The target is a lipocalin-like domain-containing protein from Prevotellaceae.

Target sequence: MKRYAWLIAIGCMLLTLAACDWESSDNGNLDGFWQMTDVDTLATGGHENVKEQALTWSFQGCILEVRQATHKGTPIYIFKFSHEGDVLKTFNPYLNNRDMEDPLVEDVKDIEPFGFSALSQQFKVLKLTGSRLILQSPTLRLTFRKY

Starting nanobody, numbered sequentially along the chain: QVQLQESGGGLVMTGGSLRLSCAVSGRTSLVYQVAWFRQAPGKEREFVSGMRLFSGSTYSADSVKDRFTISRDKTKNTVYLQMNSLKPEDTAVYYCAAATIPGLDLALSPSNASYWGQGTQVTVSS

In silico complex, binder last:
């Protein structure tokens, strides 16, 4: 009874969080808050430490929340995502702003500061542990620590 | 959504000085670099001097590195270009540019800029 009640509660919560067609609520090590620490530019070998910007990616259910954690008034963006094997896909970003009725993001420049180069983006998962996440887009390698 | 506003341009004699200002507004905490570019008539826009805002490191083109200094005032969200020992060859429209994509380098290409100001004219006369 306790196990089935727990599974039912998780299933219901995920259905209310997402307009997606999946049943799984557990993303394993991916779930939780990740702070971006480093960005490497693949074409040039360039490197930037981004810890001071306090950029966080947070995964729960089928939603990715992206924000700047220590700065008031900065935007919060919500993405849908899927994670299958070593591929992470992100898509359909919107601005989390109820006064504007949560508008869809139409300009990639709005989300570029958080490590995106497209409104729909595929990342290769190079590393995923309980404490480390490394994602690679066509142009960037993003390094995170668990927050 | 970053806005850039240049000011401080004008007419100056050879050997004179000017200080350009670039006021940065909007989502300023997501700006990684600010740089100055210039475009003389009939020429392509070229990099002048840039600053990585979080490390404070600076870089200037060889043609100006001994005469121009980039700096900033964090409290005013303003980046400055101090231009000394001005030459007629420095005559151009000067543009402020901002990069909001981490890892890109404005010195490598103007196409790495996410936002541009409207420009301010600098004219150096004999």
């Amino acid at each position: 009874m306790k196990r089935y009640a727990w599974l039912i509660a998780i299933g219901c919560m995920l259905l209310t969080l997402a307009a997606c067609d999946w049943e799984s609520s557990d993303n394993g090590n991916l779930d939780g808050f990740w702070q971006m620490t480093d960005v490497d530019t693949l074409a040039t070998g360039g490197h930037e430490n981004v810890k001071e910007q306090a950029l966080t990616w947070s995964f729960q259910g089928c939603i990715l929340e992206v924000r700047q954690a220590t700065h008031k008034g900065t935007p919060i963006y919500i993405f849908k995502f899927s994670h299958e094997g070593d591929v992470l896909k992100t898509f359909n970003p919107y601005l989390n702003n109820r006064d504007m009725e949560d508008p869809l993001v139409e300009d990639v420049k709005d989300i570029e500061p958080f490590g995106f180069s497209a409104l729909s983006q595929q990342f290769k998962v190079l590393k995923l542990t309980g404490s480390r996440l490394i994602l690679q887009s066509p142009t960037l390698r993003l390094t995170f620590r668990k927050y | 959504q970053v806005q850039l506003q240049e000011s401080g341009g004008g007419l100056v004699m050879t050997g004179g000085s000017l200080r350009l200002s670039c006021a940065v507004s909007g989502r300023t905490s997501l700006v990684y670099q600010v740089a100055w570019f210039r475009q003389a008539p009939g020429k392509e826009r070229e990099f002048v001097s840039g600053m990585r805002l979080f490390s404070g490191s600076t870089y200037s083109a060889d043609s100006v590195k001994d005469r121009f200094t980039i700096s900033r005032d964090k409290t005013k969200n303003t980046v400055y270009l101090q231009m000394n020992s001005l030459k007629p060859e420095d005559t151009a429209v000067y543009y402020c540019a901002a990069a909001t994509i981490p890892g890109l380098d404005l010195a490598l290409s103007p196409s790495n800029a996410s936002y541009w100001g409207q420009g301010t004219q600098v004219t150096v006369s004999s």

All structures here are computed, and so is every verdict on whether a mutation strengthens, weakens or maintains binding; none is measured.

What happens when the nanobody's Tyr32, in CDR1, is mutated to His? The starting design has no reliable modelled placement on the target, so the tyrosine's contacts are unknown.

Prediction: The modelled interaction gets much stronger. The nanobody now docks convincingly, with His32 against the target's Gln53. A smaller ring may fit better beside this polar residue, though there is no earlier interface to compare. This variant becomes the best design so far.

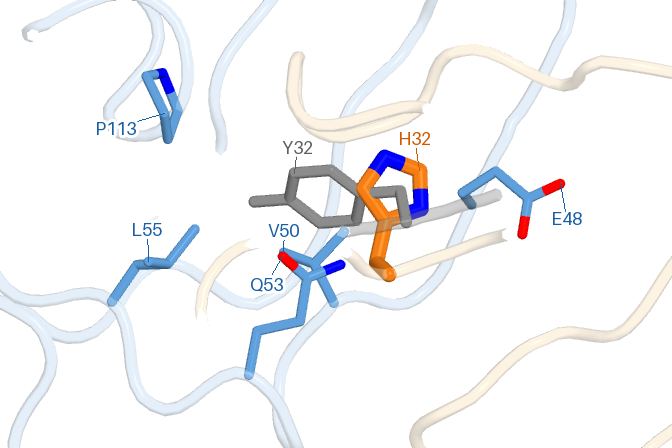
Tyr32 to His near the target's Glu48, Val50 and Gln53, with the old side chain gray, the new one orange and target residues blue. In every panel, a dashed line is a polar contact in that particular model; some don't hold up in repeat predictions, and the text doesn't count them.

In CDR2, Phe54 rests against the target's Glu52 and Gln53. What does mutating Phe54 to Tyr do?

Prediction: This variant is expected to be a stronger binder. The ring keeps both contacts and gains a hydrogen bond to the target's Gln68, probably through the added hydroxyl. Tyr54 is carried forward.

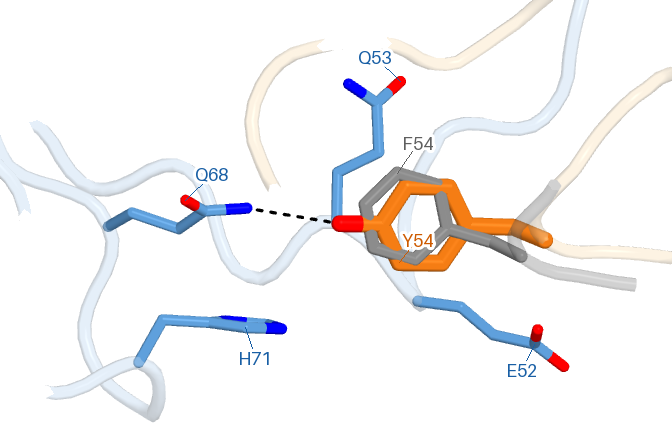
Phe54 to Tyr, with the target's Glu52, Gln53, Gln68 and His71.

How does the design respond to Arg27 to His together with Arg52 to Lys? Arg27, in CDR1, touches the target's Pro75, hydrogen-bonds to Tyr77 and forms a salt bridge with Asp110. Arg52, in CDR2, pairs with the target's Glu48.

Prediction: Predicted affinity is higher. His27 retains only the Pro75 contact, while Lys52 keeps the salt bridge and also lies against Glu48. The nanobody's Asp105 no longer sits near that glutamate, and relief of this repulsion may help. Neither mutation can be credited alone, and both join the best design so far.

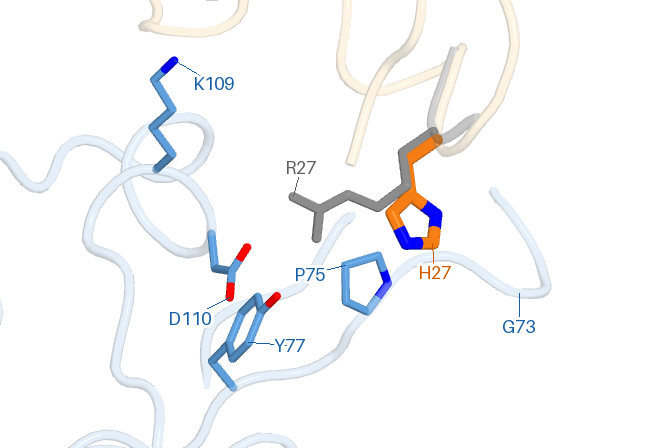
Arg27 to His, with the target's Pro75, Tyr77 and Asp110.

Tyr54 now touches the target's Glu52, Gln53 and His71 and hydrogen-bonds to Gln68, while Ile101 in CDR3 meets the target's Glu112. What follows from Tyr54 to Leu combined with Ile101 to Phe?

Prediction: Predicted binding is much weaker. Phe101 reaches further, adding the target's Gly115, Phe116 and Leu140, but Leu54 touches only Val50 and Gln53. The Gln68 bond and the Lys52 salt bridge both disappear. These polar losses may outweigh the added hydrophobic contact, although the two mutations cannot be separated. Neither is kept.

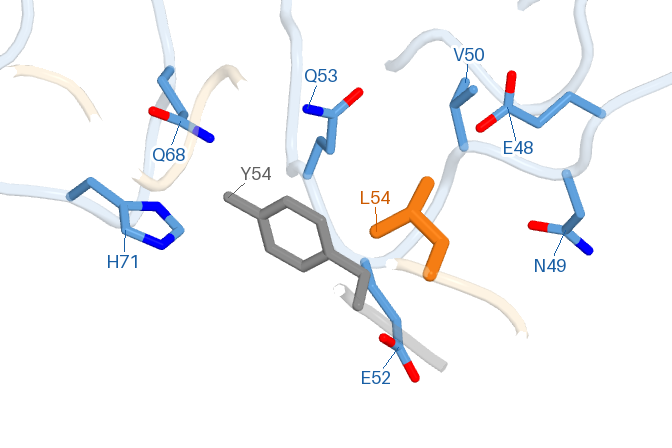
Tyr54 to Leu, with the target's Val50, Glu52, Gln53, Gln68 and His71.

Gly103 in CDR3 makes a backbone hydrogen bond to the target's Thr41. What is the effect of Gly103 to Ile?

Prediction: The mutation is predicted to impair binding greatly. Ile103 touches Thr41 but loses the hydrogen bond, and the neighboring Pro102 leaves the target's Met36. A branched side chain probably keeps the loop from lying as close as glycine allows. Gly103 stays.

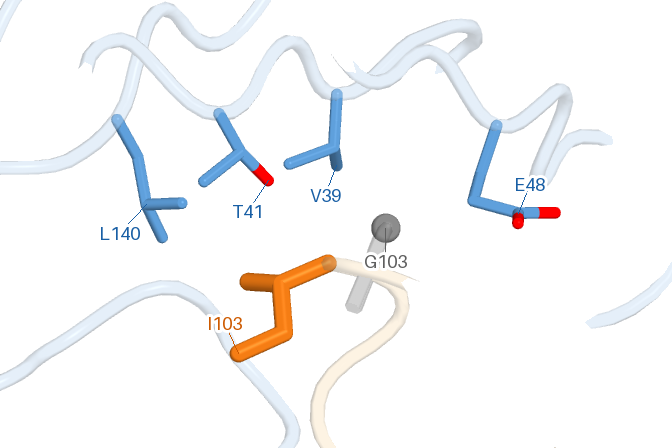
Gly103 to Ile, with the target's Val39, Thr41, Glu48 and Leu140.

What if Tyr54, with its ring beside the target's Glu52, Gln53 and His71 and its bond to Gln68, is mutated to Arg?

Prediction: The modelled interaction gets far weaker, and the variant is dropped. Arg54 touches only Glu52 and forms no salt bridge with it. A flexible, charged chain seems a poor substitute for a flat ring with a well-placed hydroxyl, even beside an acidic residue.

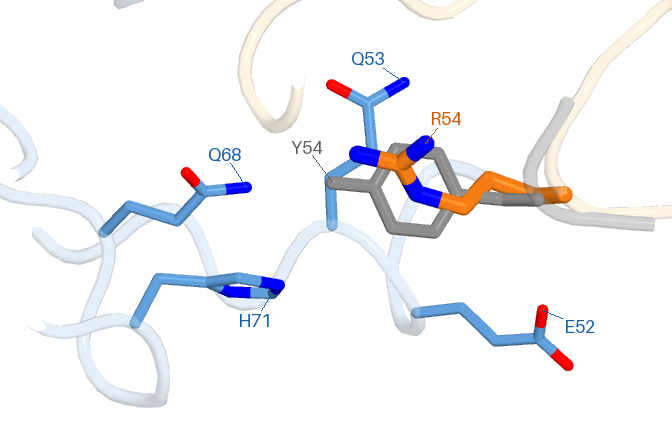
Tyr54 to Arg, with the target's Glu52, Gln53, Gln68 and His71.

Ser55 in CDR2 only grazes the target's Glu52, and Gly103 bonds through its backbone to the target's Thr41. How does Ser55 to Gly with Gly103 to Pro fare?

Prediction: Predicted affinity is much lower. Gly55 still grazes Glu52 and Pro103 keeps a backbone bond to Thr41, but the nanobody shifts on the target. His32 leaves Gln53, and Tyr54 loses Gln68 and His71. Loosening one loop or stiffening the other could be responsible. Both mutations are discarded.

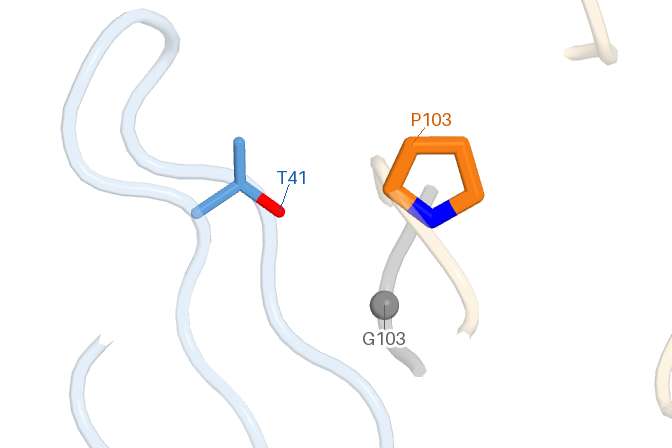
Gly103 to Pro beside the target's Thr41, with the old binder laid onto the new pose.

His32 lies against the target's Gln53. What comes of mutating His32 to Thr?

Prediction: This variant is expected to be a far weaker binder. Thr32 hardly reaches Gln53, and other contacts slip, including Leu30 with the target's Phe114 and Pro102 with its Met36. Given the earlier tyrosine, the position seems to suit an intermediate size, or the imidazole ring specifically. His32 is retained.

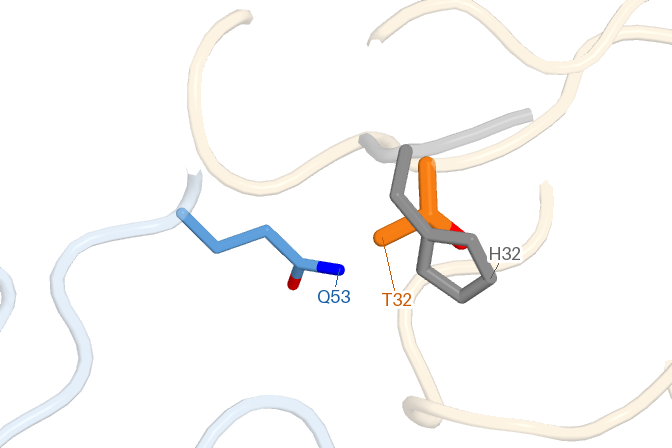
His32 to Thr, with the target's Gln53.

What does Gly103 to Tyr do at the point where the CDR3 backbone bonds to the target's Thr41?

Prediction: Predicted binding is far weaker, so the mutation is not adopted. The ring finds the target's hydrophobic Val39 and Leu140, but the Thr41 bond is gone. Leu30, His32 and Lys52 each lose a contact too, suggesting that making room for the ring disturbs all three loops.

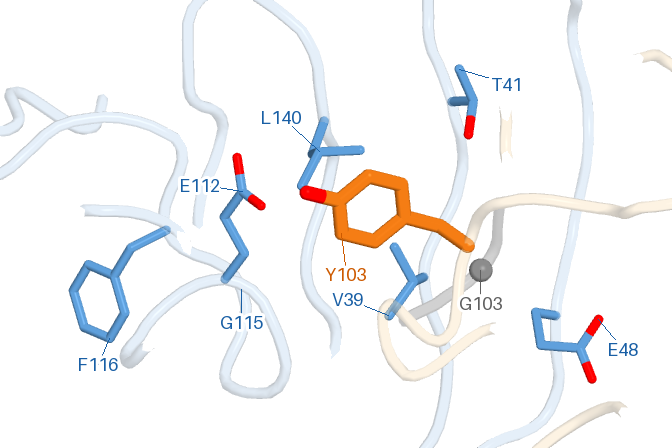
Gly103 to Tyr, with the target's Val39, Thr41 and Leu140.

Pro102 in CDR3 nestles among the target's Met36, Leu55, Pro113 and Gly115. How does Pro102 to Met change things?

Prediction: The modelled interaction weakens sharply. Met102 keeps all those partners and adds Val39 and Phe114, yet elsewhere Leu30 leaves the target's Gln68 and His32 leaves Gln53. Proline's compact, rigid ring may hold the loop in a shape that suits the rest of the interface. Pro102 remains.

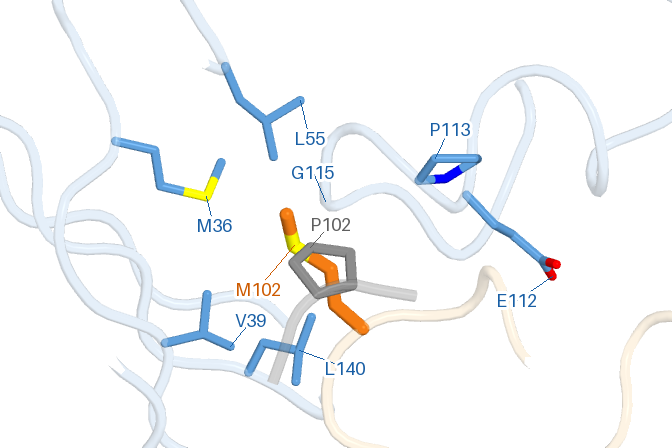
Pro102 to Met, with the target's Met36, Val39, Leu55, Pro113 and Gly115.

What is the result of Tyr54 to Pro, replacing the side chain that spans the target's Glu52, Gln53, Gln68 and His71?

Prediction: Predicted affinity falls steeply, and the variant is set aside. Pro54 touches only Glu52, and nearby Lys52 loses its salt bridge to the target's Glu48. Proline lacks both the reach and the hydroxyl of tyrosine, and it may also distort CDR2.

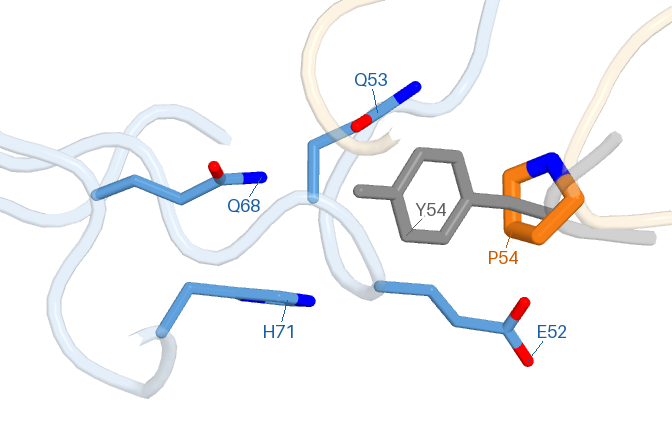
Tyr54 to Pro, with the target's Glu52, Gln53, Gln68 and His71.

Ser55 makes just a glancing contact with the target's Glu52. What happens with Ser55 to Thr?

Prediction: Predicted binding is about the same. Thr55 brushes Glu52 as lightly as serine does, so the extra methyl group apparently finds little to touch or obstruct. The best design so far keeps Ser55.

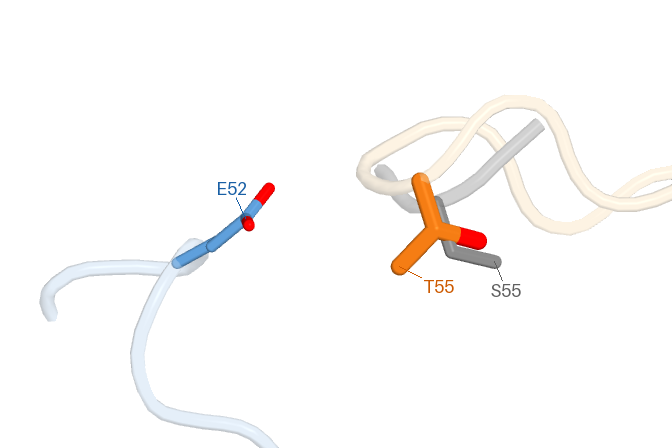
Ser55 to Thr, with the target's Glu52.

How does the nanobody respond when Gly103, the backbone partner of the target's Thr41, is mutated to Phe?

Prediction: The mutation is predicted to impair binding severely and is left out. The nanobody no longer has a dependable placement, so no new contacts can be assigned. As with isoleucine and tyrosine, the likely difficulty is bulk where the backbone needs to approach the target.

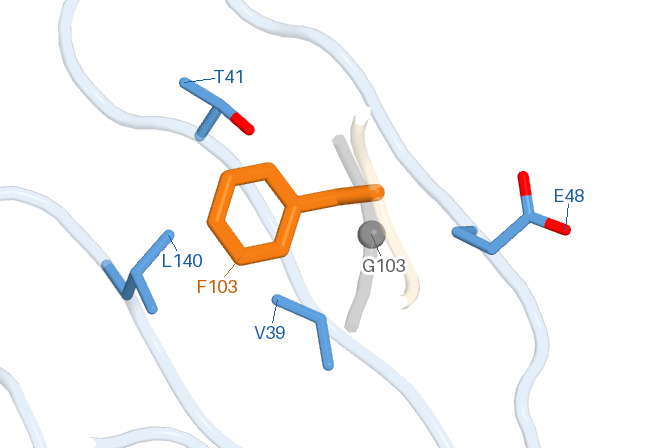
Gly103 to Phe, with the target's Val39, Thr41, Glu48 and Leu140.

In CDR1, Ser29 hydrogen-bonds to the target's Gln68 through both backbone and side chain and touches His71. Leu30 sits against the target's Gln68, Pro75, Pro113 and Phe114. What do Ser29 to Lys and Leu30 to Asn do together?

Prediction: The variant is expected to be a much weaker binder, and its position on the target becomes uncertain. Lysine may be too long to reproduce serine's close hydrogen bonding, and asparagine too polar for a largely hydrophobic patch. Either could explain the result, and neither is carried forward.

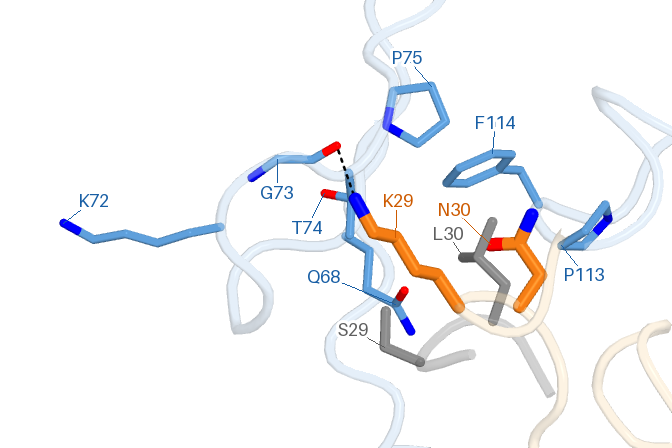
Ser29 to Lys and Leu30 to Asn, with the target's Gln68, Pro75, Pro113 and Phe114.

Leu108 in CDR3 leans on Thr44 in a target loop. What effect does Leu108 to Phe have?

Prediction: Predicted affinity is essentially unchanged. Phe108 meets the same threonine and gains no other partner, which suggests room to spare here. Tyr54 loses its contact with the target's His71 at no evident cost. Leu108 stays in place.

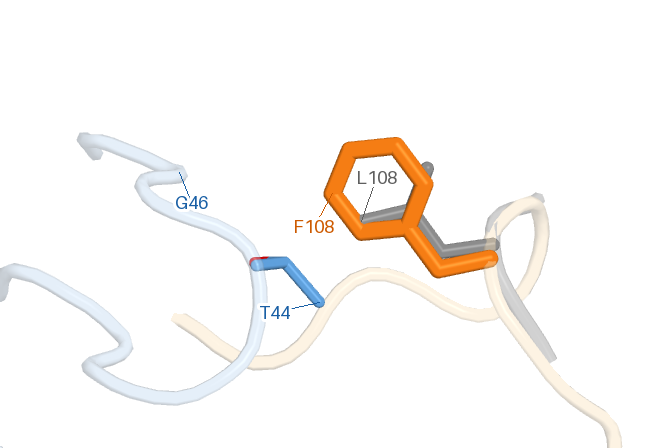
Leu108 to Phe, with the target's Thr44 and Gly46.

What about Lys52 to Arg along with Tyr54 to Leu? The lysine forms a salt bridge with the target's Glu48, and the tyrosine contacts the target's Glu52, Gln53, Gln68 and His71.

Prediction: The modelled interaction gets much weaker. Arg52 finds no stable partner, Leu54 keeps only Gln53, and Pro102 loses most of its contacts. Arginine does pair with Glu48 in an earlier design, and both Leu54 variants lose this salt bridge, so the leucine is a plausible cause, though it is not tested alone. Lys52 and Tyr54 remain.

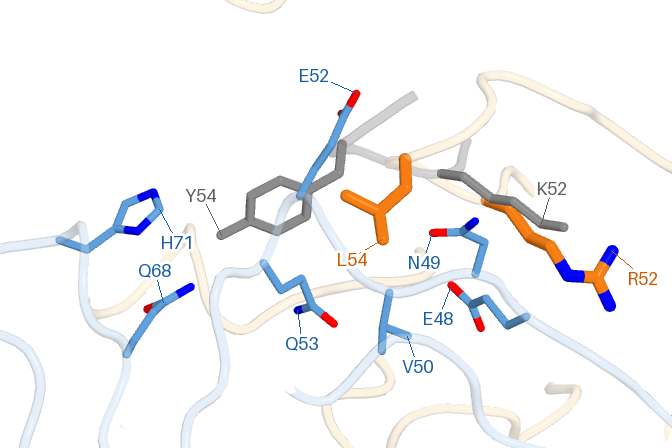
Tyr54 to Leu and Lys52 to Arg, with the target's Glu48, Glu52, Gln53 and Gln68.

Tyr54 lies along the target's Glu52, Gln53 and His71 while bonding to Gln68. How does Tyr54 to His compare?

Prediction: Predicted binding is much weaker, and the mutation is not kept. His54 holds on to Glu52 and Gln53 but reaches neither Gln68 nor His71. A polar ring is apparently not enough without tyrosine's length.

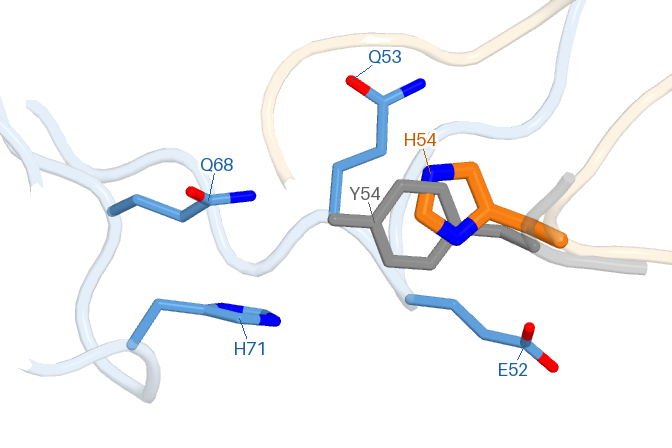
Tyr54 to His, with the target's Glu52, Gln53, Gln68 and His71.

What happens when Leu108, which touches the target's Thr44, is mutated to Ser?

Prediction: The variant is expected to bind about equally well. Ser108 makes no lasting contact with the target, and Tyr54 again parts from the target's His71. Since both larger and smaller residues are tolerated, the Thr44 contact probably contributes little. Leu108 is retained.

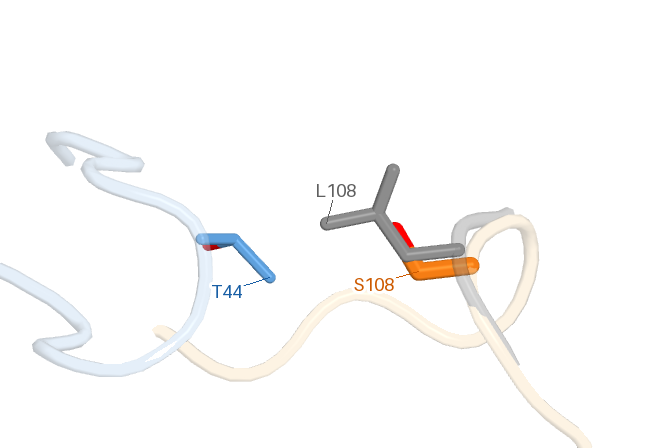
Leu108 to Ser, with the target's Thr44.

The best design overall carries Arg27 to His, Tyr32 to His, Arg52 to Lys and Phe54 to Tyr. It has a confidently modelled interface and is expected to be a far stronger binder than the starting nanobody.

Final sequence: QVQLQESGGGLVMTGGSLRLSCAVSGHTSLVHQVAWFRQAPGKEREFVSGMKLYSGSTYSADSVKDRFTISRDKTKNTVYLQMNSLKPEDTAVYYCAAATIPGLDLALSPSNASYWGQGTQVTVSS

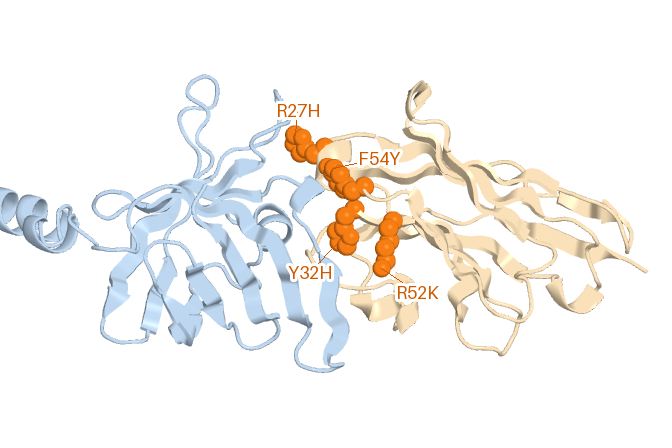
The whole final complex, with the target pale blue, the nanobody pale orange and the side chains that differ from the start as orange spheres.

On this target, the predictions favor a close fit from all three loops. The clearest preferences are for histidine at nanobody position 32, against the target's Gln53, and tyrosine at 54, lying along the target's Glu52 and Gln53 and hydrogen-bonding to Gln68. In CDR3, they favor a compact proline at 102 among the target's Met36, Leu55, Pro113 and Gly115, followed by glycine at 103 so that the backbone can bond to Thr41.

Other preferences rest on paired mutations and are less certain. These are a small hydrogen-bonding residue at 29 for the target's Gln68, a hydrophobic one at 30 for its Pro75, Pro113 and Phe114, and lysine at 52 opposite its Glu48, together with histidine at 27. Positions 55 and 108 tolerate the single mutations tried, with no predicted gain.

The predictions argue against replacing Tyr54, shrinking His32 to threonine, placing bulk at 103, and perhaps leaving an acidic residue near the target's Glu48. Extra hydrophobic contact from CDR3 is not favored when it comes with lost hydrogen bonds or a looser fit in the other loops.